Side-chain replacements in a minibinder designed against bacterial thioredoxin

The target is a bacterial thioredoxin.

Target sequence: MSNATNSEKLIILTDATFQKTISKGVTLVDFWAPWCTPCKIQGPIVSEVAEAIGDKASICKLDVDQNKKIASKLKIRSIPTIIIFKDGEPVKQFIGVKTKAVLLKSVLALTN

Starting binder sequence: SYIYFSPELQELFEEMVDKFYQFESHLQWFLHHFRKNGGSASRIDAEDVLEALQEFPEARARFIEKFRQQ

Predicted structure:
Amino acid sequence: MSNATNSEKLIILTDATFQKTISKGVTLVDFWAPWCTPCKIQGPIVSEVAEAIGDKASICKLDVDQNKKIASKLKIRSIPTIIIFKDGEPVKQFIGVKTKAVLLKSVLALTN
Amino acid sequence: SYIYFSPELQELFEEMVDKFYQFESHLQWFLHHFRKNGGSASRIDAEDVLEALQEFPEARARFIEKFRQQ
């Protein structure tokens, strides 16, 4: 679950909901874990992106400790990692903390 | 007094910071699993940390060299 500062526009993904959510449109997924200190910096930034993007894209988080099937399938080996999907296909990956400006630009470029 | 970064120096600084965050991301993953597995580690995870550990000092060196030229 997200902390109290997370946006209501932020979608929490699980192994069960991942594929359906990424299948259509632009989806950004923040892969994180509770033991990951820099993920605590990335999380609030991703929430801000979710508020700014609105309905133009799905902005999501996935806890790799609770959702090992998807984390393993995608071969996640560093966190925070952000992957942007378009119509089910991974099209952009960021490793390490990224700014709101970088993430917004990347998502918006894919929605046109 | 203040030091103003030229556009080139600012770009090198941001690259250095990005490489540090990439190294930190790999290190967090490696340390967590290393400790969880009782002091053993995946070779692939270790290689990722070592590659990132080399890339950050290289980016740092490029920033420092340019900074000194100004």

All structures and binding outcomes described here are computational predictions, not measurements.

The first variant carries I44Q. Ile44, in the binder's second helix, rests against target Arg77. Predicted affinity is maintained relative to the starting design, which remains the incumbent. Gln44 also lies against Arg77, suggesting that this contact does not require a strictly hydrophobic side chain.

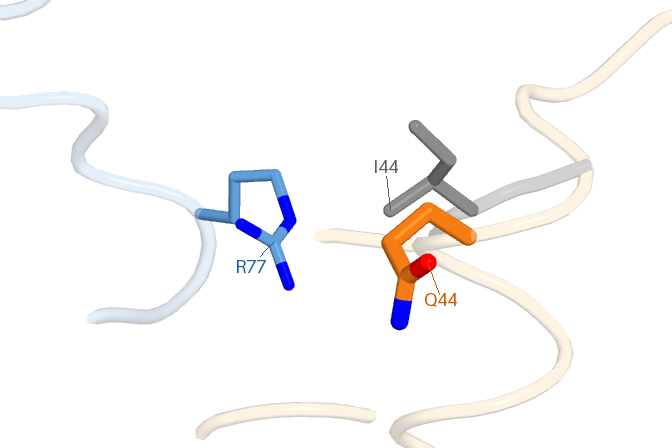
I44Q beside target Arg77, with the old side chain in gray, the new one in orange and target residues in blue. Only one of the repeated predictions is pictured each time, with dashes for its possible hydrogen bonds; only those that persist from model to model count as bonds in the text.

E24Q removes the charge from Glu24, a first-helix residue that touches target Pro38. The variant is predicted to keep its affinity and is not adopted. Gln24 still touches Pro38, which has no charge to pair with. Binder Gln28 loses its hydrogen bond to the backbone of target Thr37, at no apparent cost.

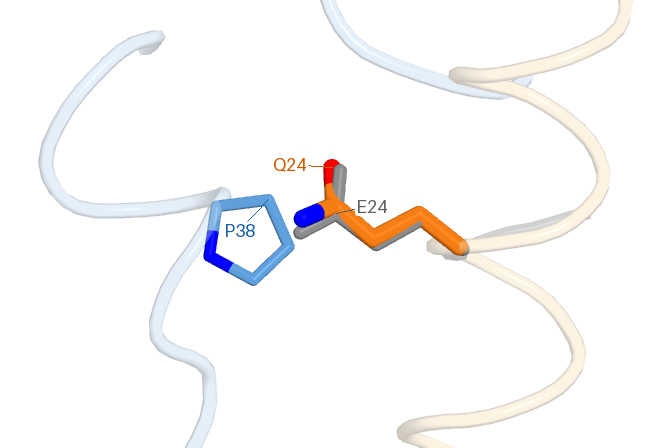
E24Q with target Pro38.

Q28T replaces that first-helix glutamine, which in the incumbent both bonds to the Thr37 backbone and touches Pro38. In this binder, the replacement boosts predicted binding, and the variant becomes the incumbent. Thr28 gives up the hydrogen bond but sits against target Trp35, Cys36 and Pro38. A short, branched side chain probably fits this largely nonpolar patch better than a long, flexible amide.

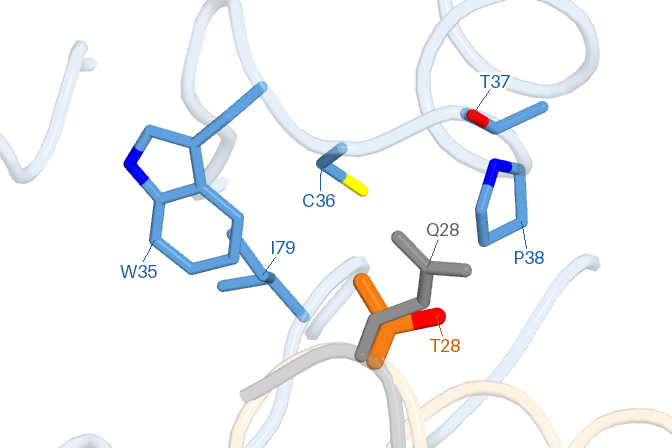
Q28T with target Trp35, Cys36, Thr37, Pro38 and Ile79.

Q22D and E24D are introduced together in the first helix, where Gln22 touches target Ile95 and Glu24 touches target Pro38. The pair leaves predicted affinity essentially as it is, and neither is kept. Asp22 only grazes Ile95 and Gly96 of the target, Asp24 stays against Pro38, and binder Ser25 loses its hydrogen bond to the backbone of target Pro80. These lost or loosened contacts seem to contribute little.

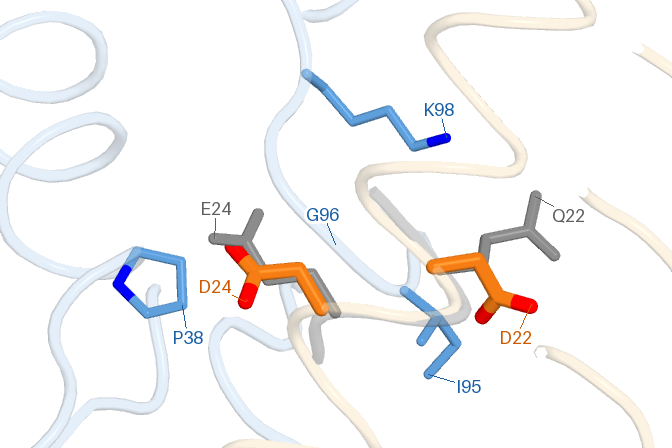
Q22D and E24D with target Pro38, Ile95, Gly96 and Lys98.

The next variant combines H26W and I44V. His26, in the first helix, lies against target Ser78 and Ile95, and Ile44 against target Arg77. The combination is expected to weaken the complex and is discarded. Trp26 keeps the histidine's partners and reaches Arg77, while Val44 nearly loses touch with that arginine. Binder Ser25 gains a backbone-to-backbone hydrogen bond with target Ile79. The bulky indole may crowd the site, or valine may be too short, but the two effects cannot be separated.

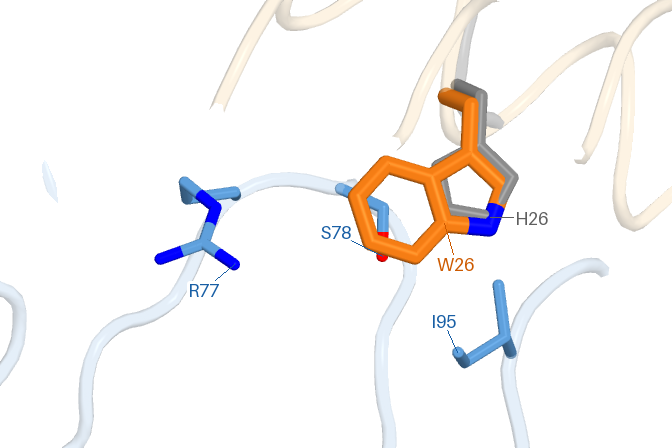
H26W with target Arg77, Ser78 and Ile95.

Y21F removes the hydroxyl from Tyr21, which extends from the first helix over target Gly96 and Val97. Computed affinity is maintained, and the incumbent stands. Phe21 covers the same residues, so the ring, rather than its hydroxyl, appears to supply the contact.

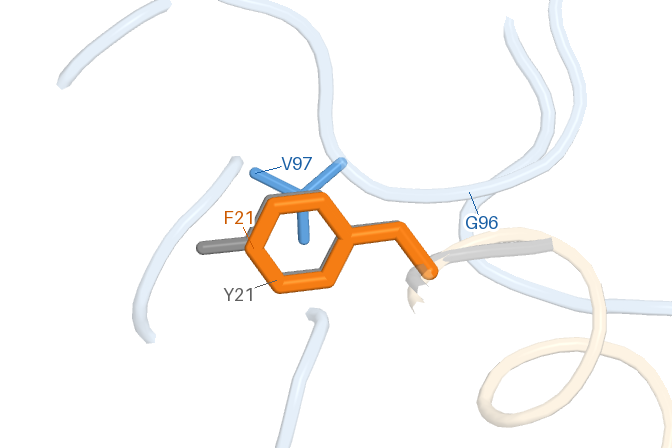
Y21F with target Gly96 and Val97.

H33D places an acid in the first helix, where His33 touches target Trp35. This variant keeps its predicted affinity and is not carried forward. Asp33 has no persistent partner on the target, while the backbone of binder Ile44 gains a hydrogen bond to target Arg77. Either the His33 contact is minor or the new bond offsets its loss.

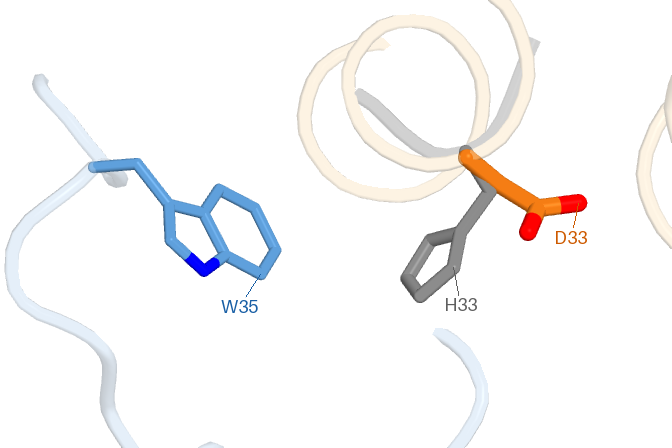
H33D with target Trp35.

E24K reverses the charge of Glu24, the neighbor of target Pro38. The replacement does not appreciably alter modelled binding, so the glutamate stays. Lys24 still touches the proline. With acidic, neutral and basic residues performing alike, charge seems unimportant here.

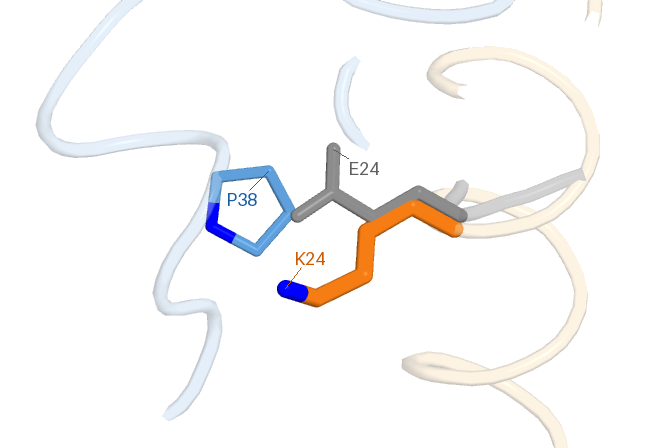
E24K with target Pro38.

E24S shortens the same glutamate beside Pro38. It leaves predicted affinity about where it was and is not retained. Ser24 makes only glancing contact with the proline, and binder Gln22 comes away from target Ile95. Both contacts are probably peripheral.

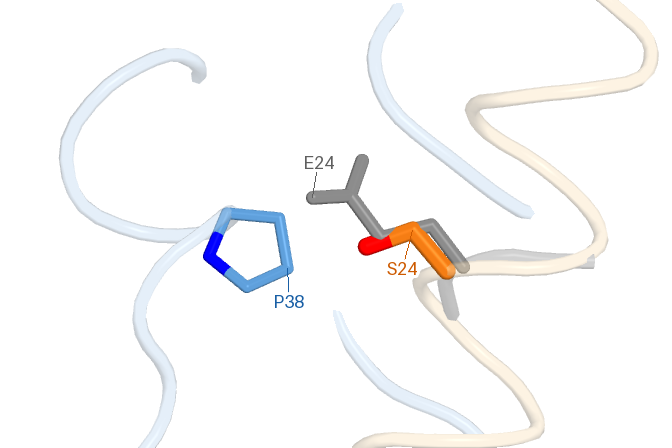
E24S with target Pro38.

I44T substitutes a smaller, polar residue for the isoleucine against target Arg77. The complex is expected to be about as stable as before, and the incumbent is unchanged. Threonine, which is beta-branched like isoleucine, preserves the contact. As with glutamine, polarity appears acceptable beside the arginine.

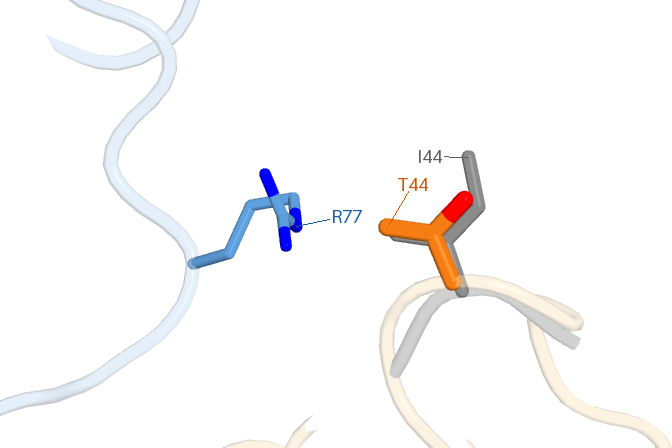
I44T with target Arg77.

W29D replaces Trp29, whose indole projects from the first helix to meet target Trp35 and the loop residues Ile76, Arg77, Ser78 and Ile79. Predicted affinity decreases sharply, and the variant is rejected. The model no longer places the binder reliably, so new contacts cannot be assigned. A small, charged side chain presumably leaves this site unfilled and is costly to bury among nonpolar groups.

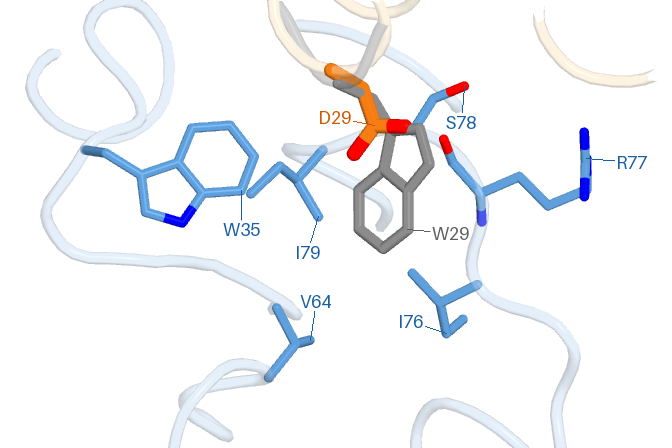
W29D with target Trp35, Val64, Ile76, Arg77, Ser78 and Ile79.

S25A is paired with I44Q. Ser25, in the first helix, hydrogen-bonds to the target backbone at Ile79 and Pro80, while Ile44 touches target Arg77. The variant gains predicted affinity and becomes the incumbent, carrying both replacements along with Q28T. Ala25 trades the hydrogen bonds for nonpolar contact with Ile79, and Gln44 stays against Arg77. Alanine favors helices and has no hydroxyl to desolvate, which could help. The earlier neutral result for I44Q also points toward S25A, but that test preceded Q28T and alanine is never tried alone, so the credit remains uncertain.

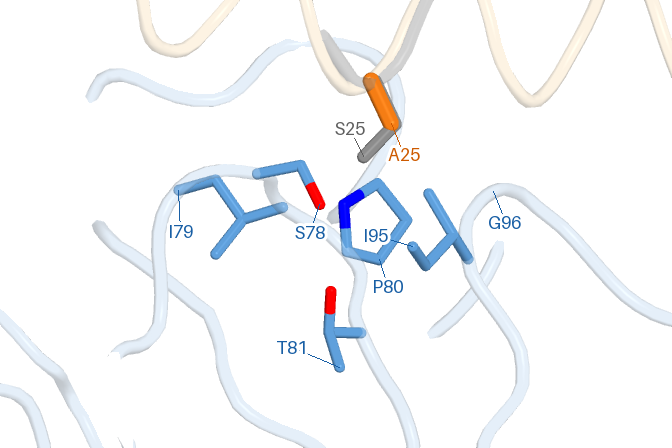
S25A with target Ser78, Ile79, Pro80, Thr81, Ile95 and Gly96.

P57K alters Pro57, a second-helix residue with no lasting contact with the target. In this binder, the replacement increases predicted binding and is incorporated into the incumbent. Lys57 does not engage the target either, so contacts do not explain the gain. Proline lacks a backbone amide hydrogen and often disrupts helices, and its removal may benefit the binder's own fold.

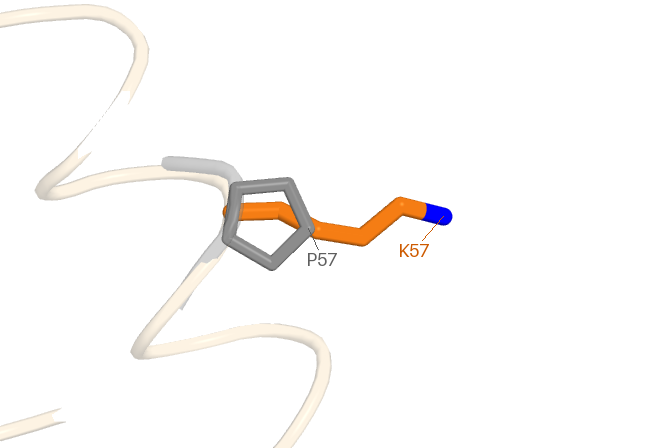
P57K, with no target residue near enough to be drawn.

W29L puts an aliphatic residue in place of the tryptophan that spans target Trp35 and Ile76 through Ile79. It weakens predicted affinity, and Trp29 is retained. Leu29 keeps most of those partners but misses Ile76. Binder His32 loses its hydrogen bond to Trp35 and binder His33 its contact with that residue, although binder Gln22 now touches target Ile95. Taken with the aspartate result, this suggests that hydrophobicity helps but that the broad indole is needed to fill the site and position its neighbors.

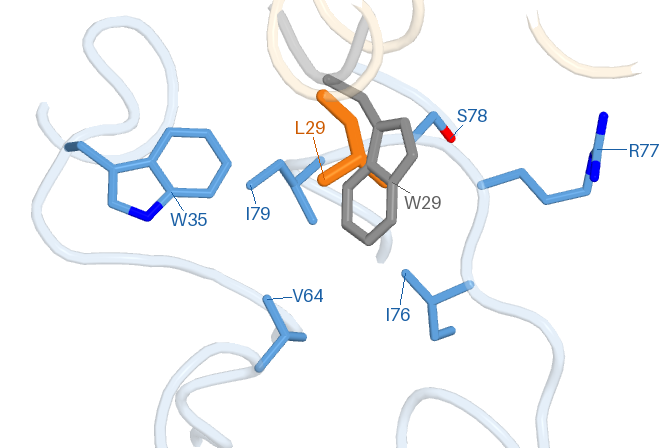
W29L with target Trp35, Val64, Ile76, Arg77, Ser78 and Ile79.

D48T replaces Asp48, which forms a salt bridge from the second helix to target Arg77. The change is expected to leave the complex about as strong and is not adopted. Thr48 makes no sustained target contact, and the binder also loses the contacts of Ala25 with target Ile79 and of Gln44 with Arg77. Binder Asp45 pairs with the same arginine, which may make the Asp48 bridge dispensable.

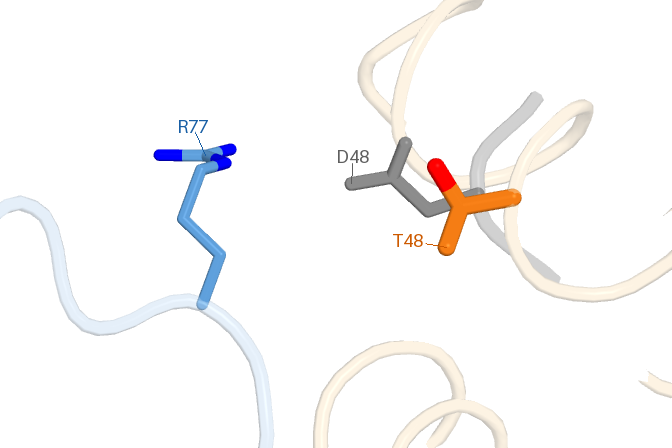
D48T with target Arg77.

H32M replaces His32, a first-helix residue that both lies against target Trp35 and hydrogen-bonds to it. Computed affinity falls steeply, and the incumbent is kept. Met32 touches Trp35 without the hydrogen bond, and binder Trp29 loses its own contact with Trp35, while binder Gln22 gains one with target Ile95. The rigid, polar imidazole probably organizes the fit around the target tryptophan in a way that flexible methionine cannot.

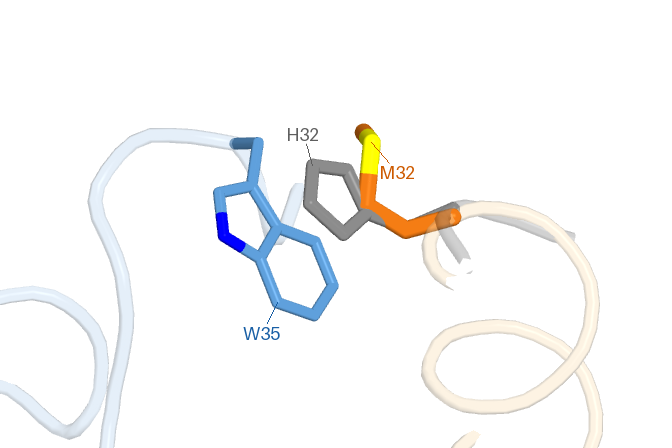
H32M with target Trp35.

Y21W enlarges the aromatic residue lying over target Gly96 and Val97. The variant is predicted to keep its affinity, and tyrosine stays. Trp21 retains those contacts and extends to target Pro38 and Ile41. The site seems to have room for any of the rings tested, without rewarding the extra coverage.

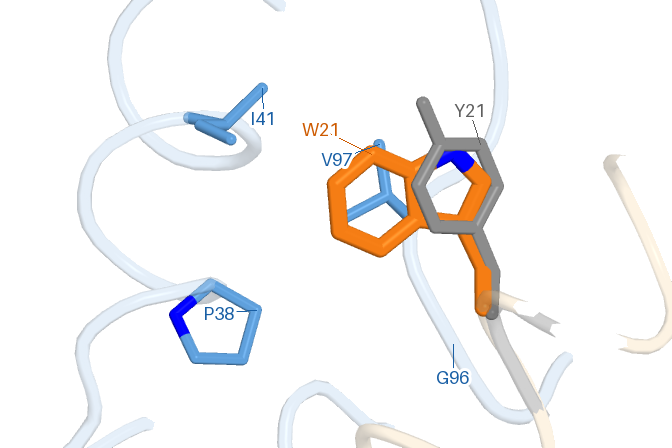
Y21W with target Pro38, Ile41, Gly96 and Val97.

Q44D changes Gln44, which in the incumbent touches target Arg77 and hydrogen-bonds to it through the binder backbone. The replacement makes no clear difference to modelled binding and is not kept. Asp44 retains the backbone bond but loses the close side-chain contact, and forms no salt bridge. A backbone interaction can survive a change of side chain, which may help explain the tolerance.

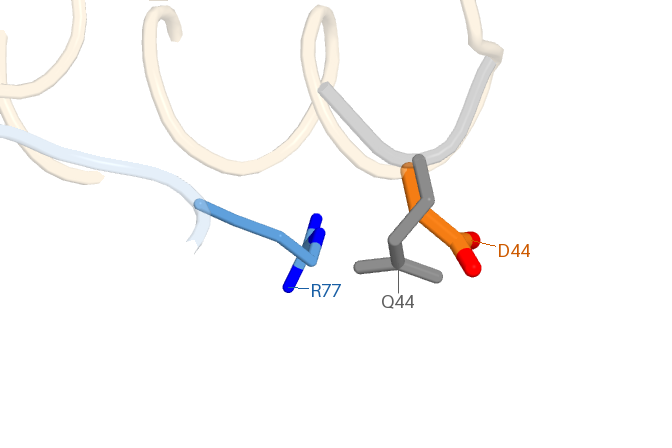
Q44D with target Arg77.

E24A trims the glutamate beside target Pro38 to a methyl group. It leaves predicted affinity effectively as it is, and the incumbent stands. Ala24 only brushes the proline, consistent with the other indications that this side chain contributes little.

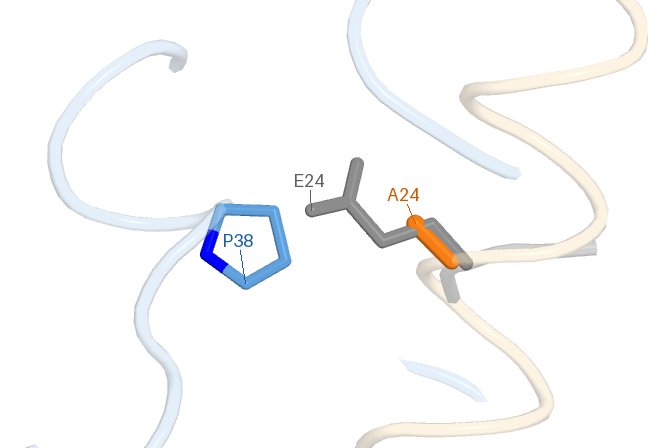
E24A with target Pro38.

The best design overall carries S25A, Q28T, I44Q and P57K. It is predicted to bind far better than the starting design, and its interface is modelled with confidence.

Final binder sequence: SYIYFSPELQELFEEMVDKFYQFEAHLTWFLHHFRKNGGSASRQDAEDVLEALQEFKEARARFIEKFRQQ

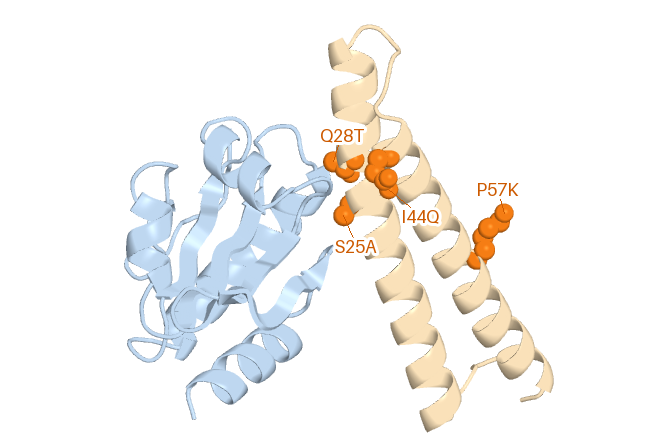
The final complex, with the target in pale blue, the binder in pale orange and side chains that differ from the start as orange spheres.

The predictions favor a binder whose first helix fits closely against target Trp35 through Pro38 and the loop from Ile76 to Ile79. Binder positions 29 and 32 carry this interface most clearly. Position 29 calls for the large aromatic surface of tryptophan, and position 32 for histidine, which both contacts and hydrogen-bonds to Trp35. Nearby, compact side chains are favored: threonine at 28 and, less certainly, alanine at 25. Both displace residues that hydrogen-bond to the target backbone, so such bonds need not be preserved for their own sake. Away from the interface, lysine is preferred to proline at helical position 57.

The surrounding binder positions appear more permissive. Position 21 accepts tyrosine, phenylalanine or tryptophan, position 24 tolerates varied size and charge, and position 44 accepts isoleucine, glutamine, threonine or aspartate. His33 and Asp48 can each be replaced without a clear predicted cost. The salt bridges from binder Asp18 to target Lys98 and from binder Asp45 to target Arg77 persist but are untested, as is the like-charge proximity of binder Lys36 to target Lys68. The changes to avoid, according to the predictions, are a smaller or acidic residue at 29, methionine at 32, and the combination of tryptophan at 26 with valine at 44.